Engineer: The target is a NIPSNAP domain-containing protein from Chloroflexota, possibly one domain of it: MAILHTRIFQAKPGQAGPLVEHFKVAIEQMKSHGMNWDTRISTDYYSGRSDRVKVEWVVEDLGDVDADVAKVMEIPEAAAFLGGWIEQLNNMINYSDADNWTIVE

The starting binder is a nanobody, numbered sequentially along its chain: QLQLVESGGGLVQAGGSMRLSCAASGYISGKTMGWHRQAPGKQRELVAKIFGDTISYDDSVKGRFTISRDNTKNTVYLQMNSLKVEDTAVYYCAAARFLDFGDPAYWGQGTQVTVSS

Folding the sequences together gives this model.
């Protein structure tokens, strides 16, 4: 049963565009190490807010997310990349929200 | 779900050293692992955290405490040197999920550290 894992990031002023690019880099890096999730990046479009970036993954089980991340972290260069990438992410956002939805087909 | 079990606490003289261990029942290598402490009558506070090789310490312990991990044993350590009476607290191991930036999702039961003068 597929799950839509959704993260909504509140970007700091001027950081929404850079944040989109930041995620694109991570997605490509993770693919090169065998982590190929069904990923979608969305931004606000003429809503009351213009500083949010939404990233969504479709997974079969949330346990797969933990296992895949753990496997990637066993690769020294991937672990170094993610550590630095997450630190920069924290500098670009004020907060984030997460939710998980069962996909009804 | 993920269970965290602390060990290694106890009584120690000021200026002494102690190492805490936190055994996890599952993967730690994709999580931000951390140590928090709570002194009597105070709020729980972050002491140290680690994700991969990225480490952060509270200013009050910097230079005295060292966080480390052993992914093959799914274990996190806190080496505490030059202990002060002010370090007396219950120490908790905590884990945050990948990309989780709020409060940790998983907590251990805590281990008492008492520093006597």
């Amino acid at each position: 049963m597929a799950i839509l894992h959704t993260r909504i990031f509140q970007a700091k002023p001027g950081q929404a565009g850079p944040l989109v690019e930041h995620f694109k880099v991570a997605i490509e890096q993770m693919k090169s190490h065998g982590m190929n999730w069904d990923t979608r990046i969305s931004t606000d479009y003429y809503s009351g807010r213009s500083d949010r970036v939404k990233v969504e993954w479709v997974v079969e089980d949330l346990g797969d997310v933990d296992a895949d991340v753990a496997k990637v972290m066993e690769i020294p260069e991937a672990a170094a990349f993610l550590g630095g990438w997450i630190e920069q992410l924290n500098n670009m956002i004020n907060y984030s929200d997460a939710d998980n939805w069962t996909i009804v087909e | 779900q993920l269970q965290l079990v602390e060990s290694g606490g106890g009584l120690v003289q000021a200026g002494g050293s102690m190492r805490l261990s936190c055994a996890a029942s599952g993967y730690i290598s994709g999580k931000t692992m951390g140590w928090h402490r709570q002194a009597p009558g105070k709020q729980r506070e972050l002491v140290a955290k680690i994700f991969g090789d990225t480490i952060s310490y509270d200013d009050s312990v910097k230079g005295r405490f060292t966080i480390s991990r052993d992914n093959t044993k799914n274990t996190v350590y806190l080496q505490m040197n030059s202990l002060k009476v002010e370090d007396t607290a219950v120490y908790y191991c905590a884990a945050a999920r990948f990309l989780d930036f709020g409060d940790p999702a998983y907590w251990g039961q805590g281990t008492q550290v008492t520093v006597s003068s």

Analyst: Every structure and binding effect discussed here is a computational prediction, not a measurement.

Engineer: The first mutant combines Ser29 to Tyr in the binder's CDR1 with Thr54 to Gln in CDR2. Ser29 grazes target Ala70 and Met73, and Thr54 grazes target Gly83, Gly84 and Glu87. How does the pair alter the interaction?

Analyst: The predicted interaction is diminished, so both are dropped. No reliable pose emerges, and neither substitution can be blamed alone.

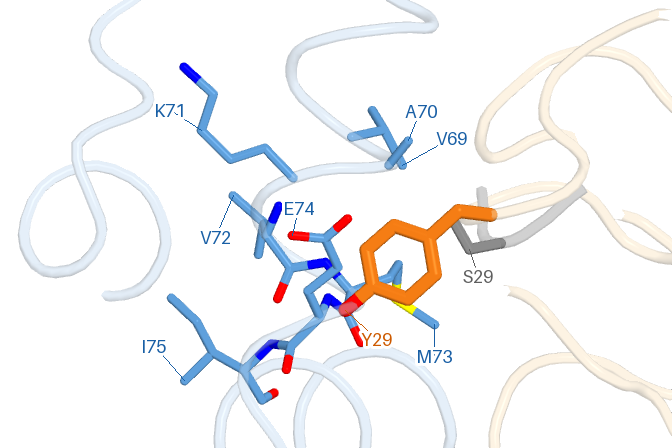
Ser29 to Tyr is overlaid on the earlier pose near target Ala70 and Met73, with the old side chain gray, the new one orange and target residues blue. The close-ups each come from a single predicted structure, whose polar contacts are dashed; the description keeps to bonds found in a majority of the models.

Engineer: Binder Tyr27 in CDR1 rests against target Ala67 and Ala70. After Tyr27 to Ser, does binding go down?

Analyst: No, predicted binding stays about level, and Tyr27 is retained. Serine makes no lasting contact, while binder Thr54 settles against target Gly83. The ring appears dispensable.

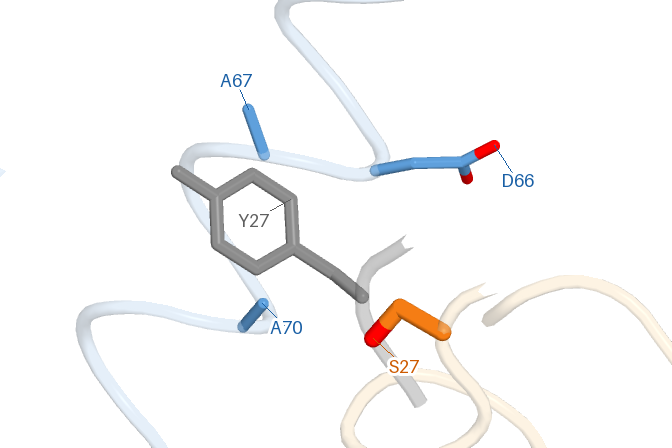
Tyr27 to Ser is shown beside target Asp66, Ala67 and Ala70.

Engineer: Binder Phe51 in CDR2 lies against target Met73, Leu82, Gly83 and Ile86, and Asp100 in CDR3 brushes target Arg7. Does Phe51 to Tyr with Asp100 to Gly help or hurt?

Analyst: It hurts predicted binding, and neither is kept. The mutant cannot be placed with confidence. A hydroxyl in a greasy patch could be responsible, as could the lost charge.

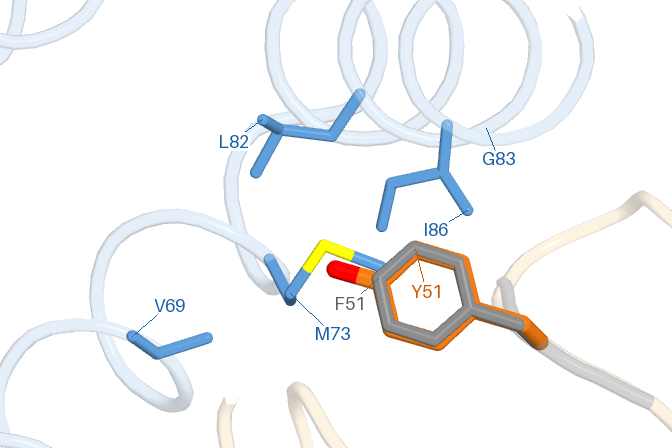
Phe51 to Tyr is overlaid on the earlier pose near target Met73, Leu82 and Ile86.

Engineer: How does Ser29 to Met alter the interaction, given that serine's light touch on target Ala70 and Met73?

Analyst: The modelled interaction weakens, so serine stays. There is no dependable pose, but with the tyrosine mutant this suggests little room beside that helix.

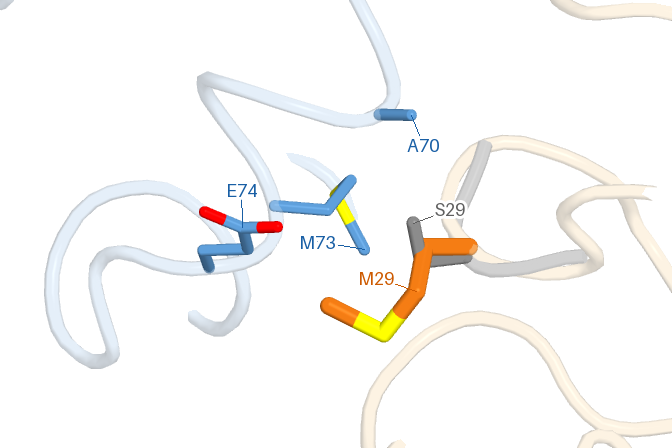
Ser29 to Met is shown with target Ala70, Met73 and Glu74.

Engineer: Binder Lys31 in CDR1 forms a salt bridge with target Asp66, while Asp100 just reaches target Arg7. Does binding fall after Lys31 to Val plus Asp100 to Thr?

Analyst: Yes, it is predicted to fall, and both are discarded. The pose is uncertain. Removing charges that complement the target probably matters, though their shares cannot be separated.

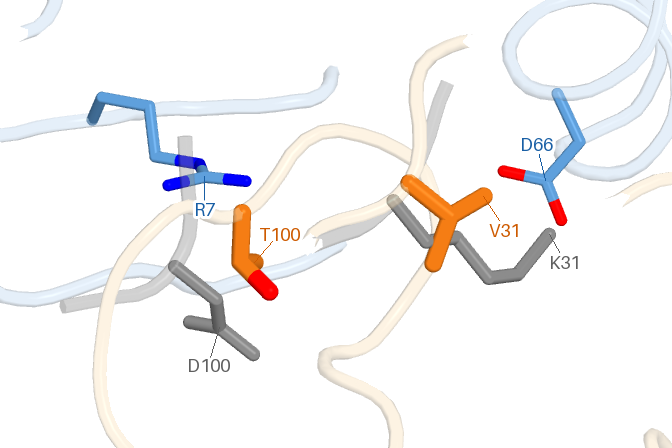
Lys31 to Val and Asp100 to Thr are overlaid on the earlier pose near target Arg7 and Asp66.

Engineer: Does Phe51 to Met help or hurt? It replaces the ring lying on target Met73, Leu82, Gly83 and Ile86.

Analyst: It hurts in the prediction, so Phe51 remains. No trustworthy pose results. Methionine is also hydrophobic, so this patch may prefer a flat, rigid, nonpolar ring.

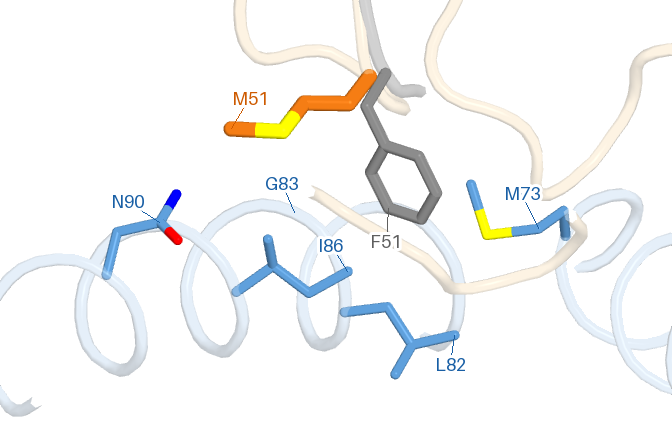
Phe51 to Met is overlaid on the earlier pose near target Met73, Leu82 and Ile86.

Engineer: Binder Leu99 in CDR3 touches target Trp57, Trp85 and Ile86, and has a backbone hydrogen bond to Arg7. What does Leu99 to Lys do to the interaction?

Analyst: The computed interaction is greatly diminished, and lysine is rejected. The binder has no clear placement. A positive charge is probably costly among hydrophobic residues and close to target Arg7.

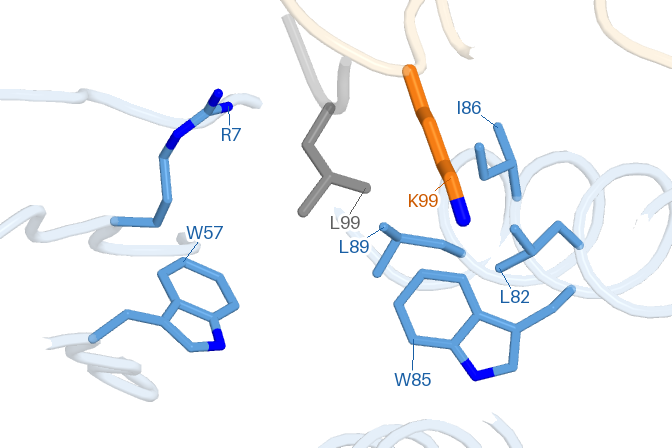
Leu99 to Lys is overlaid on the earlier pose near target Arg7, Trp57 and Trp85.

Engineer: Binder Asp100 only skims target Arg7. Does binding drop with Asp100 to Ser alone?

Analyst: Yes, predicted binding drops, so aspartate stays. No firm pose shows why, but every mutant lacking this acid has fared worse, suggesting that attraction to Arg7 matters despite the faint contact.

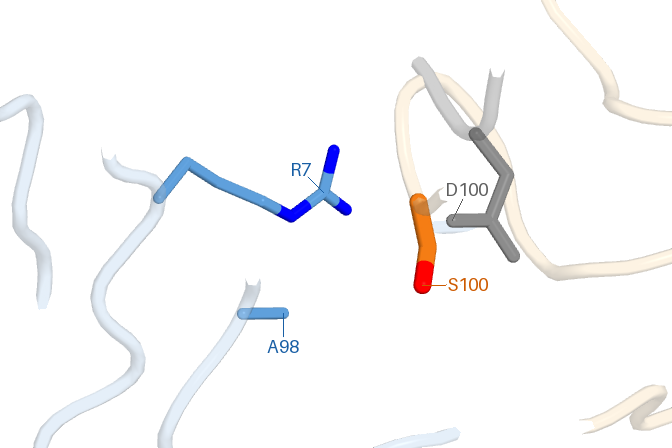
Asp100 to Ser is shown with target Arg7 and Ala98.

Engineer: Does Tyr27 to Phe help or hurt, where the binder's tyrosine meets target Ala67 and Ala70?

Analyst: Neither, by prediction, and the start is still the best design so far. Phenylalanine touches both alanines and target Asp66. Like serine, it suggests a tolerant position.

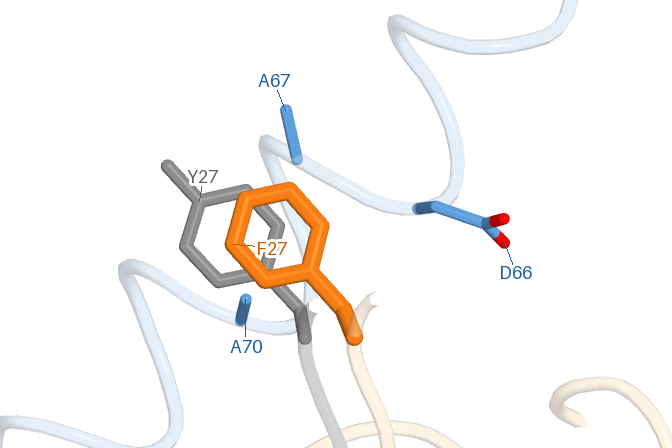
Tyr27 to Phe is shown beside target Asp66, Ala67 and Ala70.

Engineer: Binder Thr54 grazes target Gly83, Gly84 and Glu87, and Phe101 in CDR3 nestles against target Phe9, Ile86, Leu89, Asn90 and Ile93. How does Thr54 to Asp with Phe101 to Leu alter the interaction?

Analyst: The predicted interaction is diminished, and neither carries forward. The pose is unresolved. Aspartate might repel target Glu87, or leucine might fill the space less well.

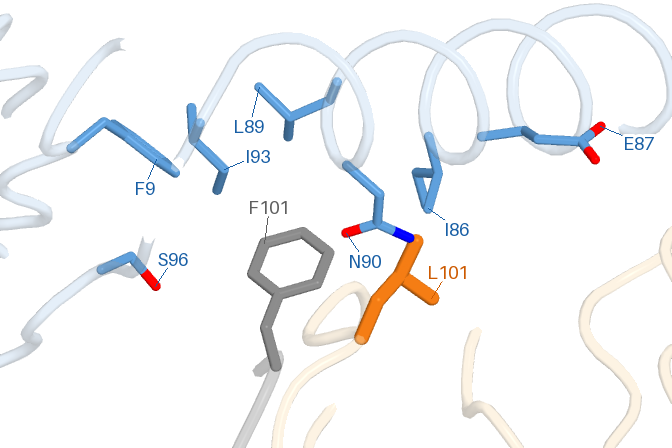
Phe101 to Leu is overlaid on the earlier pose near target Phe9, Leu89 and Ile93.

Engineer: With Phe101 to Leu alone, taking the ring from that same patch, does binding go down?

Analyst: No, computed binding is about level, and Phe101 stays. Leucine touches target Asn90, Ile93 and Tyr95, while binder Leu99 gains packing against target Arg7. This points to Asp54 as the likely liability in the previous pair.

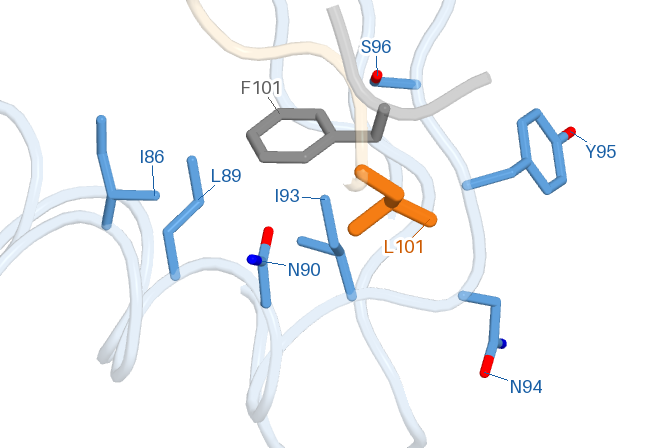
Phe101 to Leu is shown with target Asn90, Ile93 and Tyr95.

Engineer: Binder Ser29 brushes target Ala70 and Met73, and Leu99 contacts target Arg7, Trp57, Trp85 and Ile86. Does Ser29 to Gly with Leu99 to Thr help or hurt?

Analyst: Neither, in the model, so they are not adopted. The pose shifts. Gly29 grazes target Asp66 and Ala70, and Thr99 meets target His5 and Val65 while keeping the backbone bond to Arg7. Binder Phe98 loses its own bond to Arg7, but binder Arg97 gains contact with Asp66, so gains and losses may cancel.

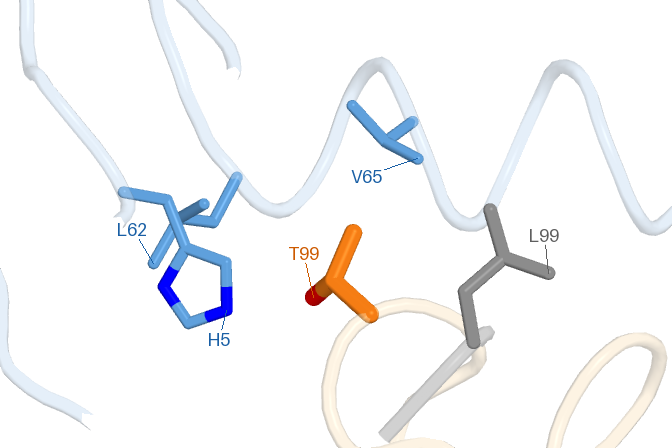
Leu99 to Thr is shown near target His5, Leu62 and Val65, with the old binder overlaid on the new pose.

Engineer: How does Leu99 to Gln alter the interaction, removing that leucine from the target's tryptophans and Ile86?

Analyst: The predicted interaction is essentially unaltered, and Leu99 stays. Glutamine also meets target His5 and Val65 and keeps the backbone bond to Arg7, while binder Phe98 loses its bond. Binder Phe101 trades target Asn90 and Ile93 for Arg7, Phe23 and Trp57. Position 99 seems to accommodate neutral polar residues far better than lysine.

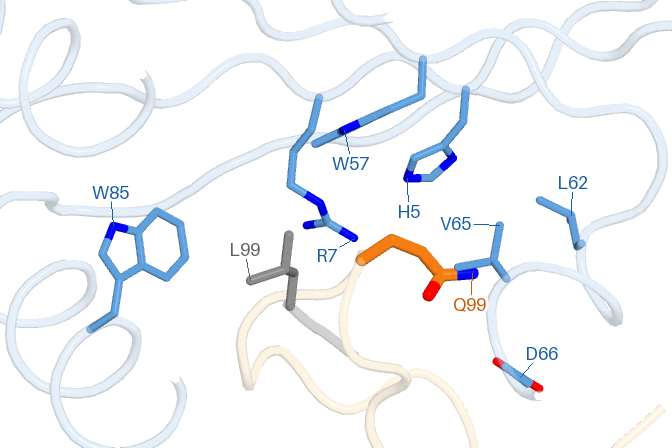
Leu99 to Gln is shown with target His5, Arg7, Trp57 and Val65.

Engineer: Binder Phe98 in CDR3 presses on target Val69, Leu82 and Ile86, with a backbone hydrogen bond to Arg7. After Phe98 to Pro, does binding go down?

Analyst: No, predicted binding goes up instead, making this the best design so far. Proline keeps the bond and the Val69 contact as the pose shifts. Binder Arg97 now lies against target Arg7 and Ala98, and binder Leu99 exchanges target Trp85 for Trp37. Proline restricts the backbone and may hold the loop in a shape that suits the Arg7 strand.

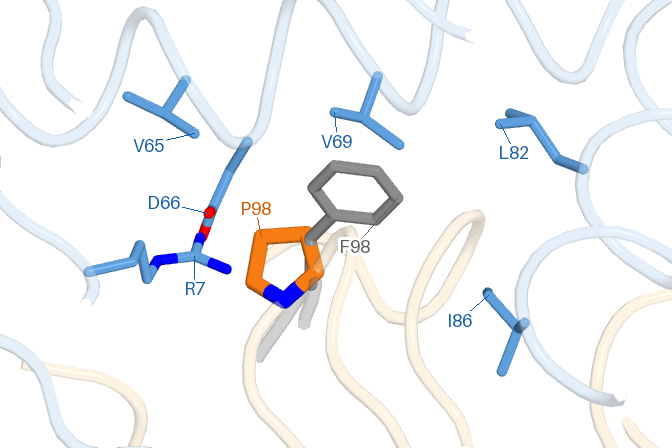
Phe98 to Pro is shown with target Arg7, Val69, Leu82 and Ile86.

Engineer: In that design, Gly30 in CDR1 skims target Val69 and Met73, and binder Thr54 has no stable contact. Does Gly30 to Pro with Thr54 to His help or hurt?

Analyst: It helps predicted binding, and both join Pro98. Pro30 sits against target Asp66, Val69 and Ala70, while His54 touches target Gly83 and hydrogen bonds to Glu87. Binder Ser29 and Pro98 lose their packing against Ala70 and Val69, respectively. A stiffer CDR1 and the new bond could each contribute, but neither is isolated.

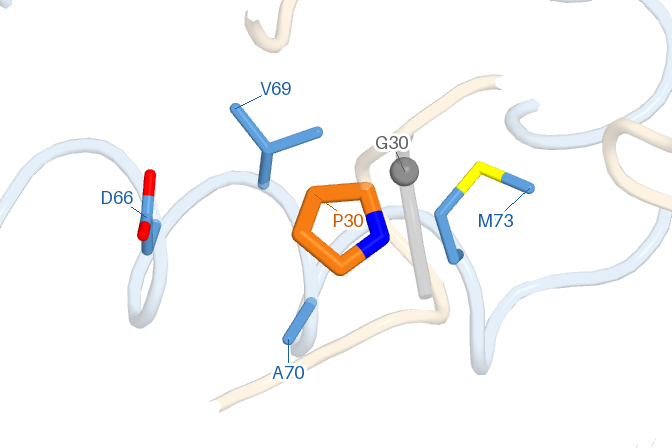
Gly30 to Pro is shown with target Asp66, Val69, Ala70 and Met73.

Engineer: Binder Phe101 now contacts target Leu89, Asn90, Ile93, Asn94 and Tyr95. How does Phe101 to His alter the interaction?

Analyst: The modelled interaction is enhanced, and histidine is carried forward. It touches just Asn90 and Ile93, and binder Arg97 comes close to the likewise positive target Arg7. These contacts do not explain the gain, though a polar ring may suit the surroundings of Asn90.

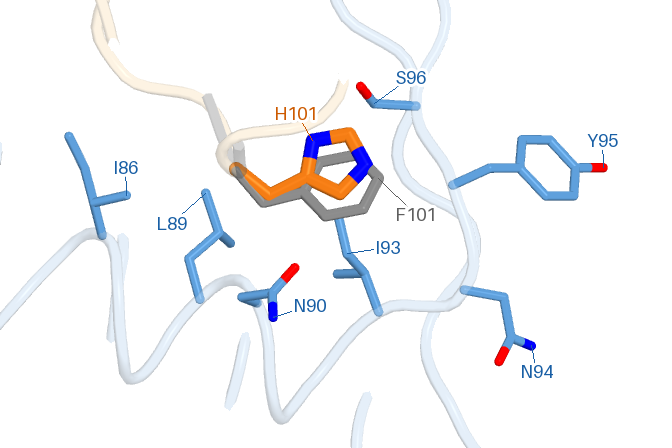
Phe101 to His is shown with target Leu89, Asn90, Ile93 and Tyr95.

Engineer: With binder His101 resting on target Asn90 and Ile93, does binding fall after His101 to Leu?

Analyst: Yes, it is predicted to fall, so histidine stays. Leucine keeps both contacts and adds target Tyr95, and the close approach of the two arginines disappears. Again the contacts offer no explanation, but histidine outranks both nonpolar residues tried here.

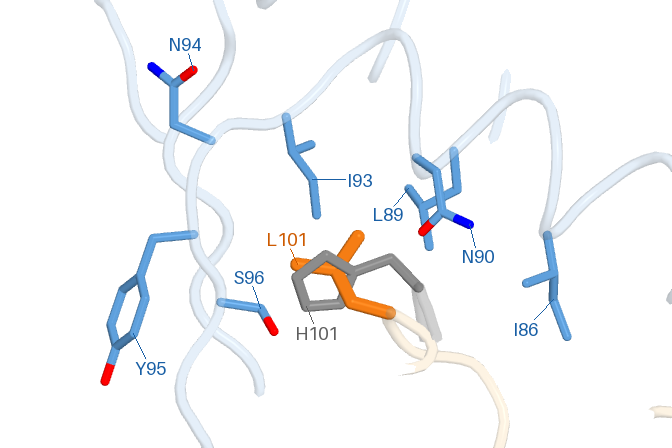
His101 to Leu is shown with target Asn90, Ile93 and Tyr95.

Engineer: Which design is best overall?

Analyst: The one combining Gly30 to Pro, Thr54 to His, Phe98 to Pro and Phe101 to His. Its predicted binding is far better than the start's, with moderate confidence in the modelled interface: QLQLVESGGGLVQAGGSMRLSCAASGYISPKTMGWHRQAPGKQRELVAKIFGDHISYDDSVKGRFTISRDNTKNTVYLQMNSLKVEDTAVYYCAAARPLDHGDPAYWGQGTQVTVSS

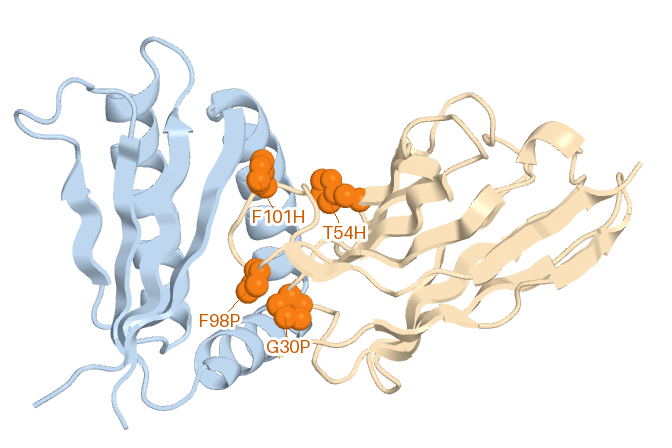
The final complex is shown with the target pale blue, the binder pale orange and side chains that differ from the start as orange spheres.

Engineer: What does this target want from a binder?

Analyst: Along the target's helices, the predictions favor binder Phe51 on the patch formed by Met73, Leu82, Gly83 and Ile86. They also favor a positive Lys31 opposite target Asp66, a compact Pro30 against target Val69 and Ala70, and His54 bonding to target Glu87, although those three positions were changed only in pairs.

In CDR3, they favor a rigid Pro98 and an uncharged residue at 99, both with backbone bonds to target Arg7. Position 100 appears to need its acid: in the final model, Asp100 forms a salt bridge with target Arg7, touches Phe9 and hydrogen bonds to Ser96. Histidine is preferred at 101, beside target Asn90 and Ile93.

Binder position 27 is tolerant. The predictions disfavor lysine at 99 most strongly, along with bulk at 29, replacing Phe51, removing Asp100 and probably an acid at 54.